# Mutating an antibody Fv against an XRE family transcriptional regulator

The binder covers a surface made of a helix, the short loop that follows it, the start of the next helix and a further helix later in the chain. This patch belongs to an XRE family transcriptional regulator from Bacillales, and it mixes small and hydrophobic side chains with charged ones.

Target sequence: MSNIVEEHRKKLEKSQEEIATHLGISRQHYNAIENNRSKPSVELAKALAEVLGISWTIFFDNEVNT

Starting Fv: VH: EVQLVQSGAEVKKPGSSVKVSCKASGGTLSKYWVNWVRQAPGQGLEWMGGILSKYGLTNYAQKFQGRVTITADESTSTAYMELSSLRSEDTAVYFCARTLELSFPTLAIWGQGTMVTVSS VL: QSVLTQPPSASGTPGLRVTISCSGSSSNIGDTAVNWYQHLPGTAPKLLIHSNNKRPSGVPDRFSGSKSGTSASLAISGLQSEDEADYYCAALDNDIVSVVFGGGTKLTVL

Structure prediction before any mutation:
Amino acid sequence: MSNIVEEHRKKLEKSQEEIATHLGISRQHYNAIENNRSKPSVELAKALAEVLGISWTIFFDNEVNT
Amino acid sequence: EVQLVQSGAEVKKPGSSVKVSCKASGGTLSKYWVNWVRQAPGQGLEWMGGILSKYGLTNYAQKFQGRVTITADESTSTAYMELSSLRSEDTAVYFCARTLELSFPTLAIWGQGTMVTVSS
Amino acid sequence: QSVLTQPPSASGTPGLRVTISCSGSSSNIGDTAVNWYQHLPGTAPKLLIHSNNKRPSGVPDRFSGSKSGTSASLAISGLQSEDEADYYCAALDNDIVSVVFGGGTKLTVL
Repeated sequence: MSNIVEEHRKKLEKSQEEIATHLGISRQHYNAIENNRSKPSVELAKALAEVLGISWTIFFDNEVNT
Repeated sequence: EVQLVQSGAEVKKPGSSVKVSCKASGGTLSKYWVNWVRQAPGQGLEWMGGILSKYGLTNYAQKFQGRVTITADESTSTAYMELSSLRSEDTAVYFCARTLELSFPTLAIWGQGTMVTVSS
Repeated sequence: QSVLTQPPSASGTPGLRVTISCSGSSSNIGDTAVNWYQHLPGTAPKLLIHSNNKRPSGVPDRFSGSKSGTSASLAISGLQSEDEADYYCAALDNDIVSVVFGGGTKLTVL
């Protein structure tokens, strides 16, 4: 999977800083989420998904059934 | 046009709690950050925290962590700030402010302020 | 004691230009957008500038903002007696994930 989170942010023409500011988190924390180095809380994932126009389950989309 | 109307002035004793309300008319609060800012007499503005209630997100200033609780009631378009263990230094005017979309720190619409006096 | 540093007072002459400075750090002004608020004591603060240099609807174009490095400036041209107020800069600080304010500048119009 390419980085769908980054793709949708760029479609909105927003920087990582702008998204992080809206959600009340640091840019470093947002960068870690966007680059799959950190998992957001479910509440944060839903907020982020609505802003980005994606499914919130993308942040937890791994080999769950394996 | 959105207006924020806050509850009336309060006089409190040290050690007690205060809960200030902030009601939106002509609009909604749930999809916007609602922040709380205070100003003690002769002092500047001080951010206390905020809530994005649609997603259950809260942020609190470290200074107030453990003493402040910010909540909201979507059915009444009302946010609340409760400050506990009050001391004289908490005497201030308390403001609520709603943000612009995608702009957590940008306090666009302000309530009229609520004077809270803490004295023995 | 404020995280952002502003001069405590400033003065200007009607019709002329005044600037108010705001100094921060790499974790706030250096990394995030600066907002400015006008506050007439006894009233609610008013958003004057957002996103470093943007005016909300209803703010006259004689108010302008700028940012360079870890510092920001509010400029008021064509100064009027009604501009006499307290002015606050603010920004998100990315290290503490909090809104931080300057100490405020009391502007006197002489």

Numbering is sequential along each chain. Antibody residues are marked heavy-chain or light-chain, and all others belong to the target. Every structure here is computed, and every effect comes from comparing modelled interfaces, with nothing measured. Each step mutates the incumbent, meaning the best design so far, and is judged against it.

## Step 1: light-chain V97T

Light-chain V97, in CDR-L3, rests against I25 in the target's loop. What happens when it becomes threonine?

Result: The variant is predicted to bind worse, so valine stays. No reliable bound arrangement emerges, leaving the new contacts unknown. Threonine has nearly the shape of valine but trades a methyl for a hydroxyl, which probably makes it a poorer neighbour for a hydrophobic isoleucine.

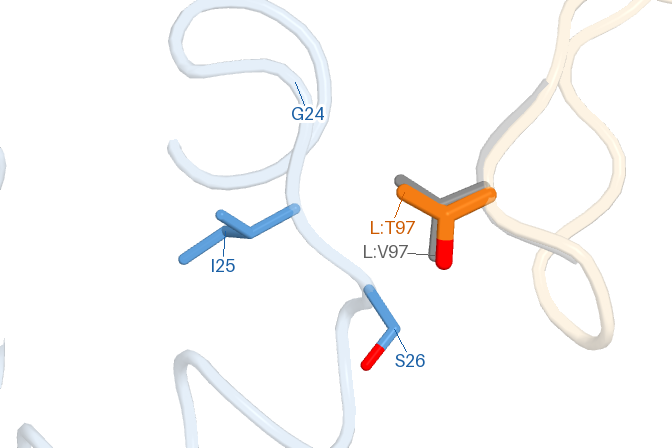
Light-chain V97T is overlaid on the earlier design's pose near G24, I25 and S26, with the old side chain gray, the new one orange and target residues blue. In every panel, a dashed line is a polar contact in that particular model; the text follows the consensus of the predictions, so the two can differ.

## Step 2: heavy-chain N59R+F104L

Heavy-chain N59, in CDR-H2, hydrogen-bonds to the backbone of G24. Heavy-chain F104, in CDR-H3, lies against T21, H22 and G24 and forms a backbone-to-backbone hydrogen bond with T21. How do arginine and leucine fare in their places?

Result: Predicted binding is reduced, and both mutations are dropped. The complex cannot be modelled with confidence. Arginine may be too long for the bond to G24, or leucine may cover less of the helix end than a flat ring does, but the two effects cannot be separated.

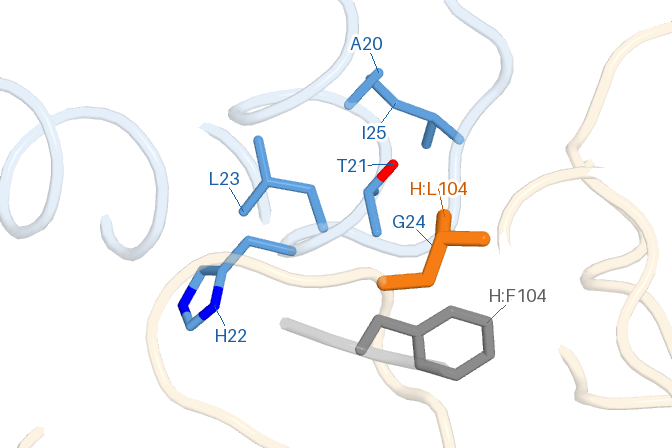
Heavy-chain F104L is shown with target residues A20 through I25.

## Step 3: heavy-chain L102M + light-chain N94D

Heavy-chain L102, in CDR-H3, touches K14, H22 and V51, and its backbone hydrogen-bonds to H22. Light-chain N94, in CDR-L3, only grazes E17 and the stretch from I25 to Q28. What do methionine and aspartate do together?

Result: The pair is predicted to bind better and becomes the incumbent. Heavy-chain M102 keeps the backbone bond and the packing at H22, though not the contacts with K14 and V51. Light-chain D94 settles against S26 and hydrogen-bonds to the backbone of R27, while heavy-chain W33 gains contact with G24. Aspartate often suits the exposed backbone NH groups at the start of a helix, which may apply here, but this step alone cannot assign the credit.

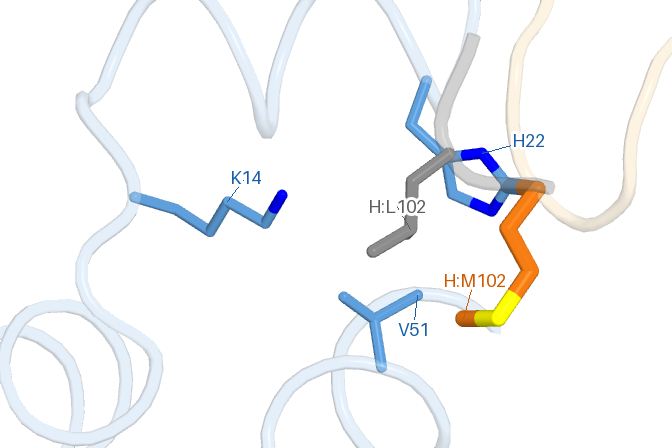
Heavy-chain L102M is shown with target K14, H22 and V51.

## Step 4: light-chain D95E

Light-chain D95, in CDR-L3, makes only a glancing contact with Q28. What follows from lengthening it to glutamate?

Result: Predicted binding is essentially unchanged, and the incumbent keeps aspartate. Glutamate finds no lasting partner on the target, so this position probably lies too far out for the extra length to matter.

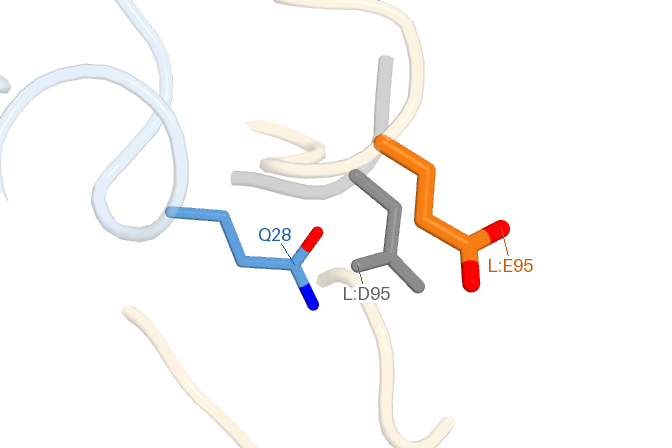
Light-chain D95E is shown with target Q28.

## Step 5: light-chain D94G

Light-chain D94 sits against S26 and bonds to the backbone of R27. What if glycine replaces it, removing the side chain?

Result: The predicted effect is negative, so aspartate remains. Glycine merely brushes S26 and Q28, and the bond to R27 disappears. Light-chain V97 picks up contact with G24, evidently without compensating. This suggests that the aspartate side chain contributes, although glycine may also loosen the loop.

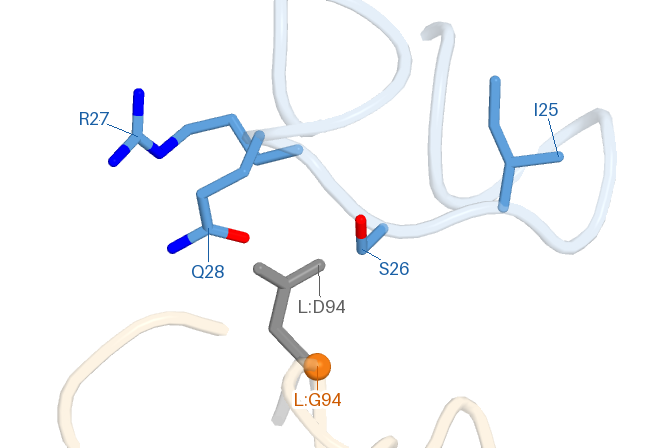
Light-chain D94G is shown with target I25, S26, R27 and Q28.

## Step 6: light-chain L92F

In the incumbent, light-chain L92 of CDR-L3 hardly reaches T21. How does phenylalanine compare?

Result: Predicted binding is improved, and the mutation is carried forward. The ring lies against both T21 and G24. Glycine has no side chain, so the larger ring plausibly fills space over G24 that leucine leaves open.

Neighbouring contacts shift too. Light-chain T32 now touches E17, and light-chain D94 comes near that same negative charge. Heavy-chain W33 loses contact with G24, as does light-chain V97 with S26.

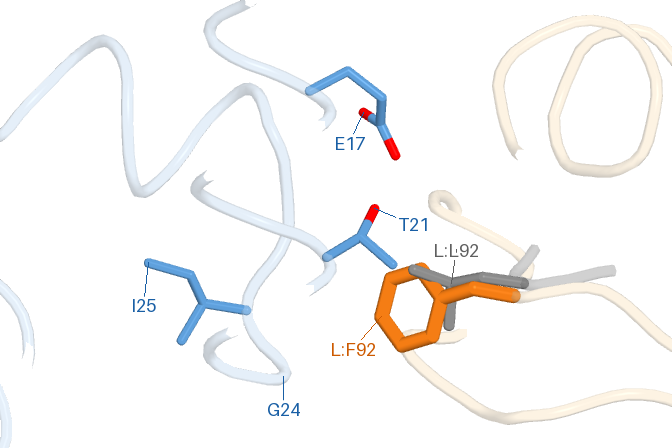
Light-chain L92F is shown with target E17, T21, G24 and I25.

## Step 7: heavy-chain L57P

Heavy-chain L57, in CDR-H2, leans on E43 and L44 in the later helix. What is the effect of proline here?

Result: This design is predicted to bind worse, and leucine is retained. Proline touches E43 but no longer L44. Heavy-chain K31 gains packing and a salt bridge with E50, yet the likely cost of losing a hydrophobic contact, or of constraining the loop backbone, appears to be greater.

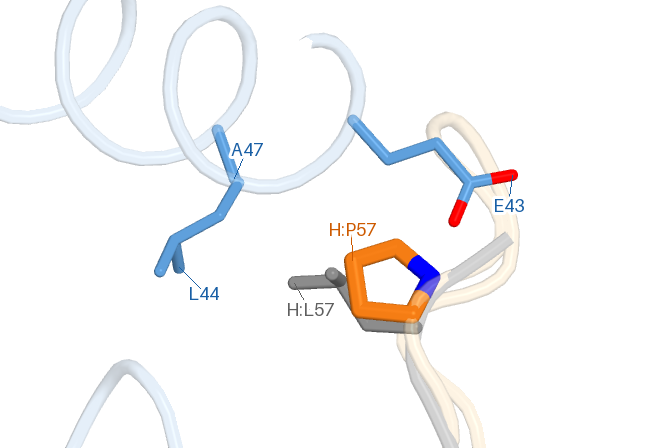
Heavy-chain L57P is shown with target E43, L44 and A47.

## Step 8: heavy-chain S103N

Heavy-chain S103, in CDR-H3, hydrogen-bonds to H22 through its backbone. What does asparagine do in its place?

Result: The predicted effect is positive, and asparagine joins the incumbent. It lies against H22, while the backbone bond from this position is no longer seen. A somewhat larger polar side chain may cover the histidine more fully than serine can.

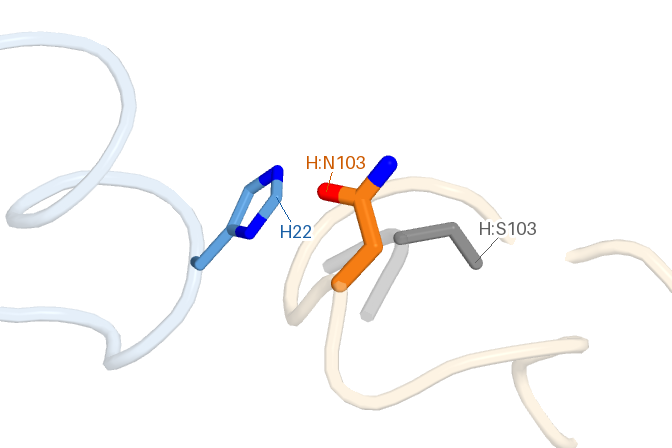
Heavy-chain S103N is shown with target H22.

## Step 9: light-chain V99I

Light-chain V99, in CDR-L3, has no persistent contact with the target. What comes of changing it to isoleucine?

Result: The variant is predicted to bind better and takes over as the incumbent. Isoleucine makes no lasting target contact either, but heavy-chain K31 gains packing and a salt bridge with E50. That pairing also appears in the unfavourable step 7, so the contacts do not fully explain the gain. The extra carbon may act indirectly, by adjusting how the antibody's loops sit together.

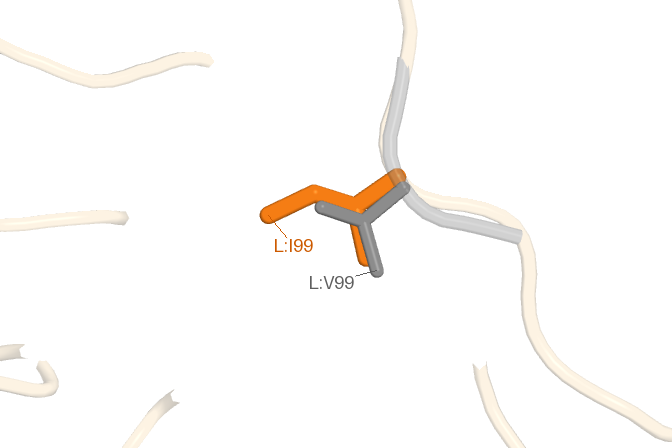
Light-chain V99I is shown, with no target residue close enough to draw.

## Step 10: light-chain D94R

Light-chain D94 touches S26 and bonds to the backbone of R27, while lying near the like-charged E17. What happens when arginine reverses its charge?

Result: Predicted binding is greatly reduced, so aspartate stays. No dependable bound structure is obtained. Although a positive charge might complement E17, arginine is bulky, cannot accept a hydrogen bond through its side chain and could repel R27. Together with the asparagine and glycine variants, this points to a preference for a short acidic residue.

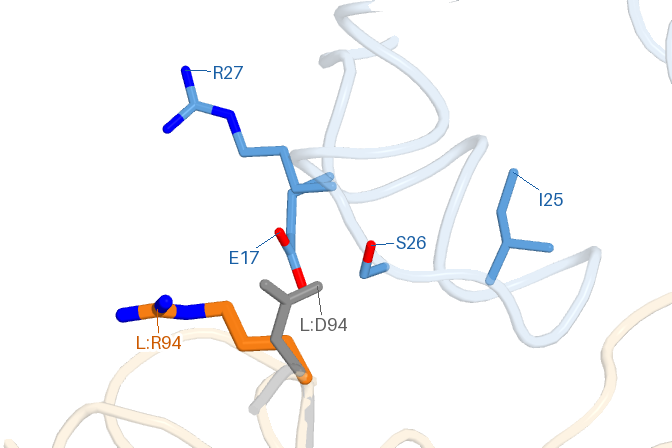
Light-chain D94R is shown with target E17, I25, S26 and R27.

## Step 11: heavy-chain Y55K

Heavy-chain Y55, in CDR-H2, lies across K46, A47 and E50 and hydrogen-bonds to E50. How does lysine perform there?

Result: It is predicted to bind far worse, and tyrosine is kept. The model finds no convincing placement for this variant. Lysine could in principle pair with E50, but it probably forfeits the ring's broad contact with the helix while bringing a positive charge close to K46.

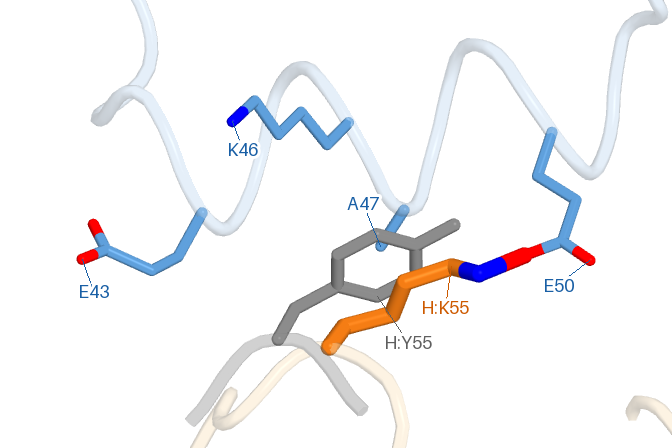
Heavy-chain Y55K is shown with target E43, K46, A47 and E50.

## Step 12: heavy-chain L52V

Heavy-chain L52, in CDR-H2, just skims L23 and A47. What does shortening it to valine do?

Result: The predicted effect is about neutral, so the incumbent stands. Valine has no consistent target contact, and leucine probably has little to lose. At E50, packing by heavy-chain M102 appears while packing by heavy-chain K31 disappears.

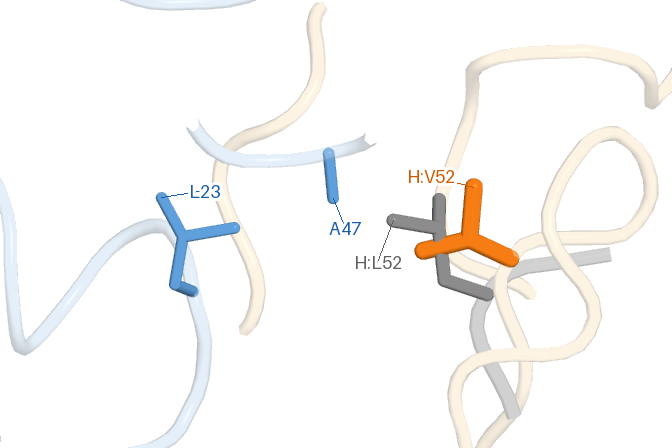
Heavy-chain L52V is shown with target L23 and A47.

## Step 13: heavy-chain M102L + light-chain T32R

Heavy-chain M102 by now rests on A47 and V51, and light-chain T32, in CDR-L1, touches E17. What results from restoring leucine at the first and placing arginine at the second?

Result: The combination is predicted to bind worse and is set aside. Leucine touches V51 and makes a backbone bond to H22, but misses A47. Arginine lies against E17 and T21 and hydrogen-bonds to T21, and light-chain D94 is no longer close to E17. These apparently helpful changes do not account for the decline. The lost A47 contact or the bulk of arginine might, but neither mutation is tested alone.

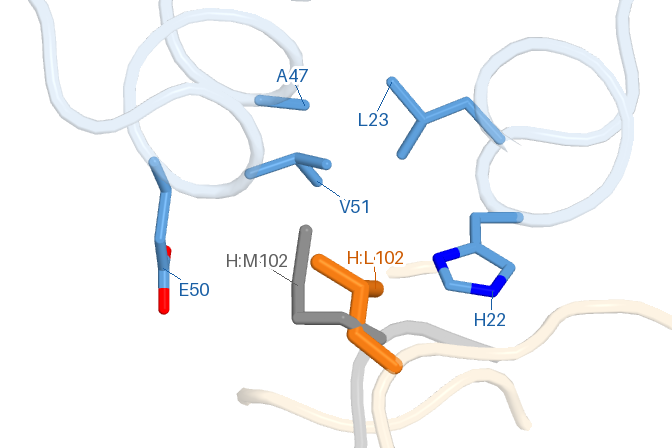
Heavy-chain M102L is shown with target H22, L23, A47, E50 and V51.

## Step 14: light-chain D31E

Light-chain D31, in CDR-L1, forms a salt bridge with R27. How does the longer glutamate behave?

Result: Predicted binding stays about level, and aspartate is retained. Glutamate gives up the bridge and lies against the like-charged E17. That looks unfavourable, so the neutral outcome suggests that this bridge adds little, or that the new packing offsets its loss.

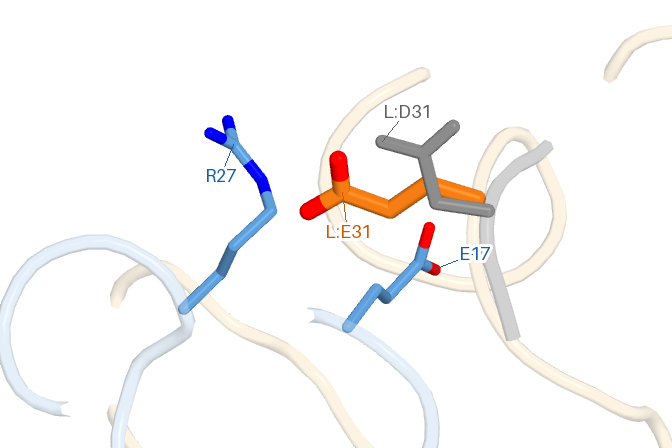
Light-chain D31E is shown with target E17 and R27.

## Step 15: heavy-chain M102F

Heavy-chain M102 contacts A47 and V51. What changes with phenylalanine?

Result: The variant is predicted to bind about as well, and methionine stays. The ring touches E50 and V51 instead, and the backbone bonds to H22. The site seems able to hold different large hydrophobic side chains, with one set of contacts standing in for another.

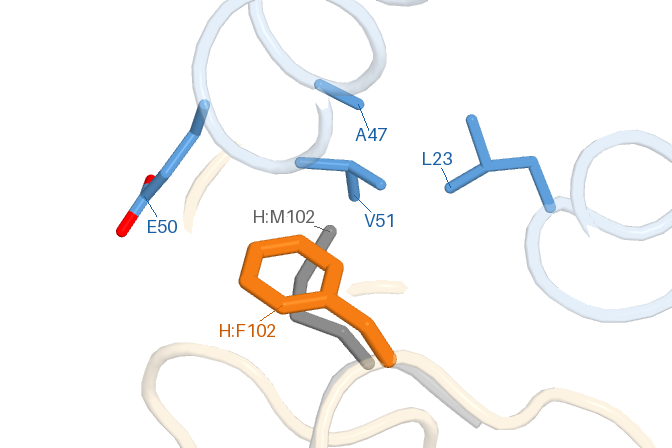
Heavy-chain M102F is shown with target L23, A47, E50 and V51.

## The final design

The best design overall is the incumbent from step 9, carrying heavy-chain L102M+S103N and light-chain L92F+N94D+V99I. It is predicted to bind far better than the starting Fv, and its interface is modelled with confidence.

Final Fv: VH: EVQLVQSGAEVKKPGSSVKVSCKASGGTLSKYWVNWVRQAPGQGLEWMGGILSKYGLTNYAQKFQGRVTITADESTSTAYMELSSLRSEDTAVYFCARTLEMNFPTLAIWGQGTMVTVSS VL: QSVLTQPPSASGTPGLRVTISCSGSSSNIGDTAVNWYQHLPGTAPKLLIHSNNKRPSGVPDRFSGSKSGTSASLAISGLQSEDEADYYCAAFDDDIVSIVFGGGTKLTVL

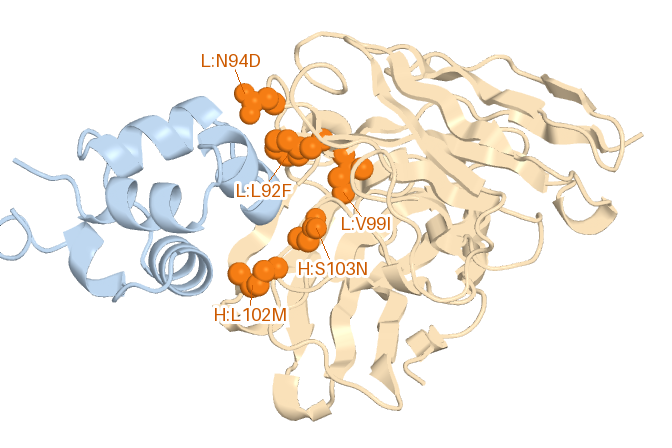
The whole final complex is shown with the target pale blue, the binder pale orange and the side chains that differ from the start as orange spheres.

## What does this target want from a binder?

Around T21, H22 and G24, the predictions favor close coverage, with an aromatic ring at light-chain 92 and asparagine at heavy-chain 103. Heavy-chain W33, N59 and F104 add hydrogen bonds to the target backbone here, although none is tested alone. Further along, they favor nonpolar valine at light-chain 97 against I25, and aspartate at light-chain 94 beside S26 and R27.

On the later helix, the predictions favor tyrosine at heavy-chain 55, leucine at heavy-chain 57, and methionine or phenylalanine at heavy-chain 102. Heavy-chain K31 and K54 form modelled salt bridges with E50. Behind the interface, isoleucine is preferred at light-chain 99, while conservative swaps at heavy-chain 52 and light-chain 31 and 95 make little difference.

The predictions argue against threonine at light-chain 97, glycine at light-chain 94 and proline at heavy-chain 57. Most strongly, they disfavor long, positively charged side chains at heavy-chain 55 and light-chain 94, even though an acidic target residue lies near each.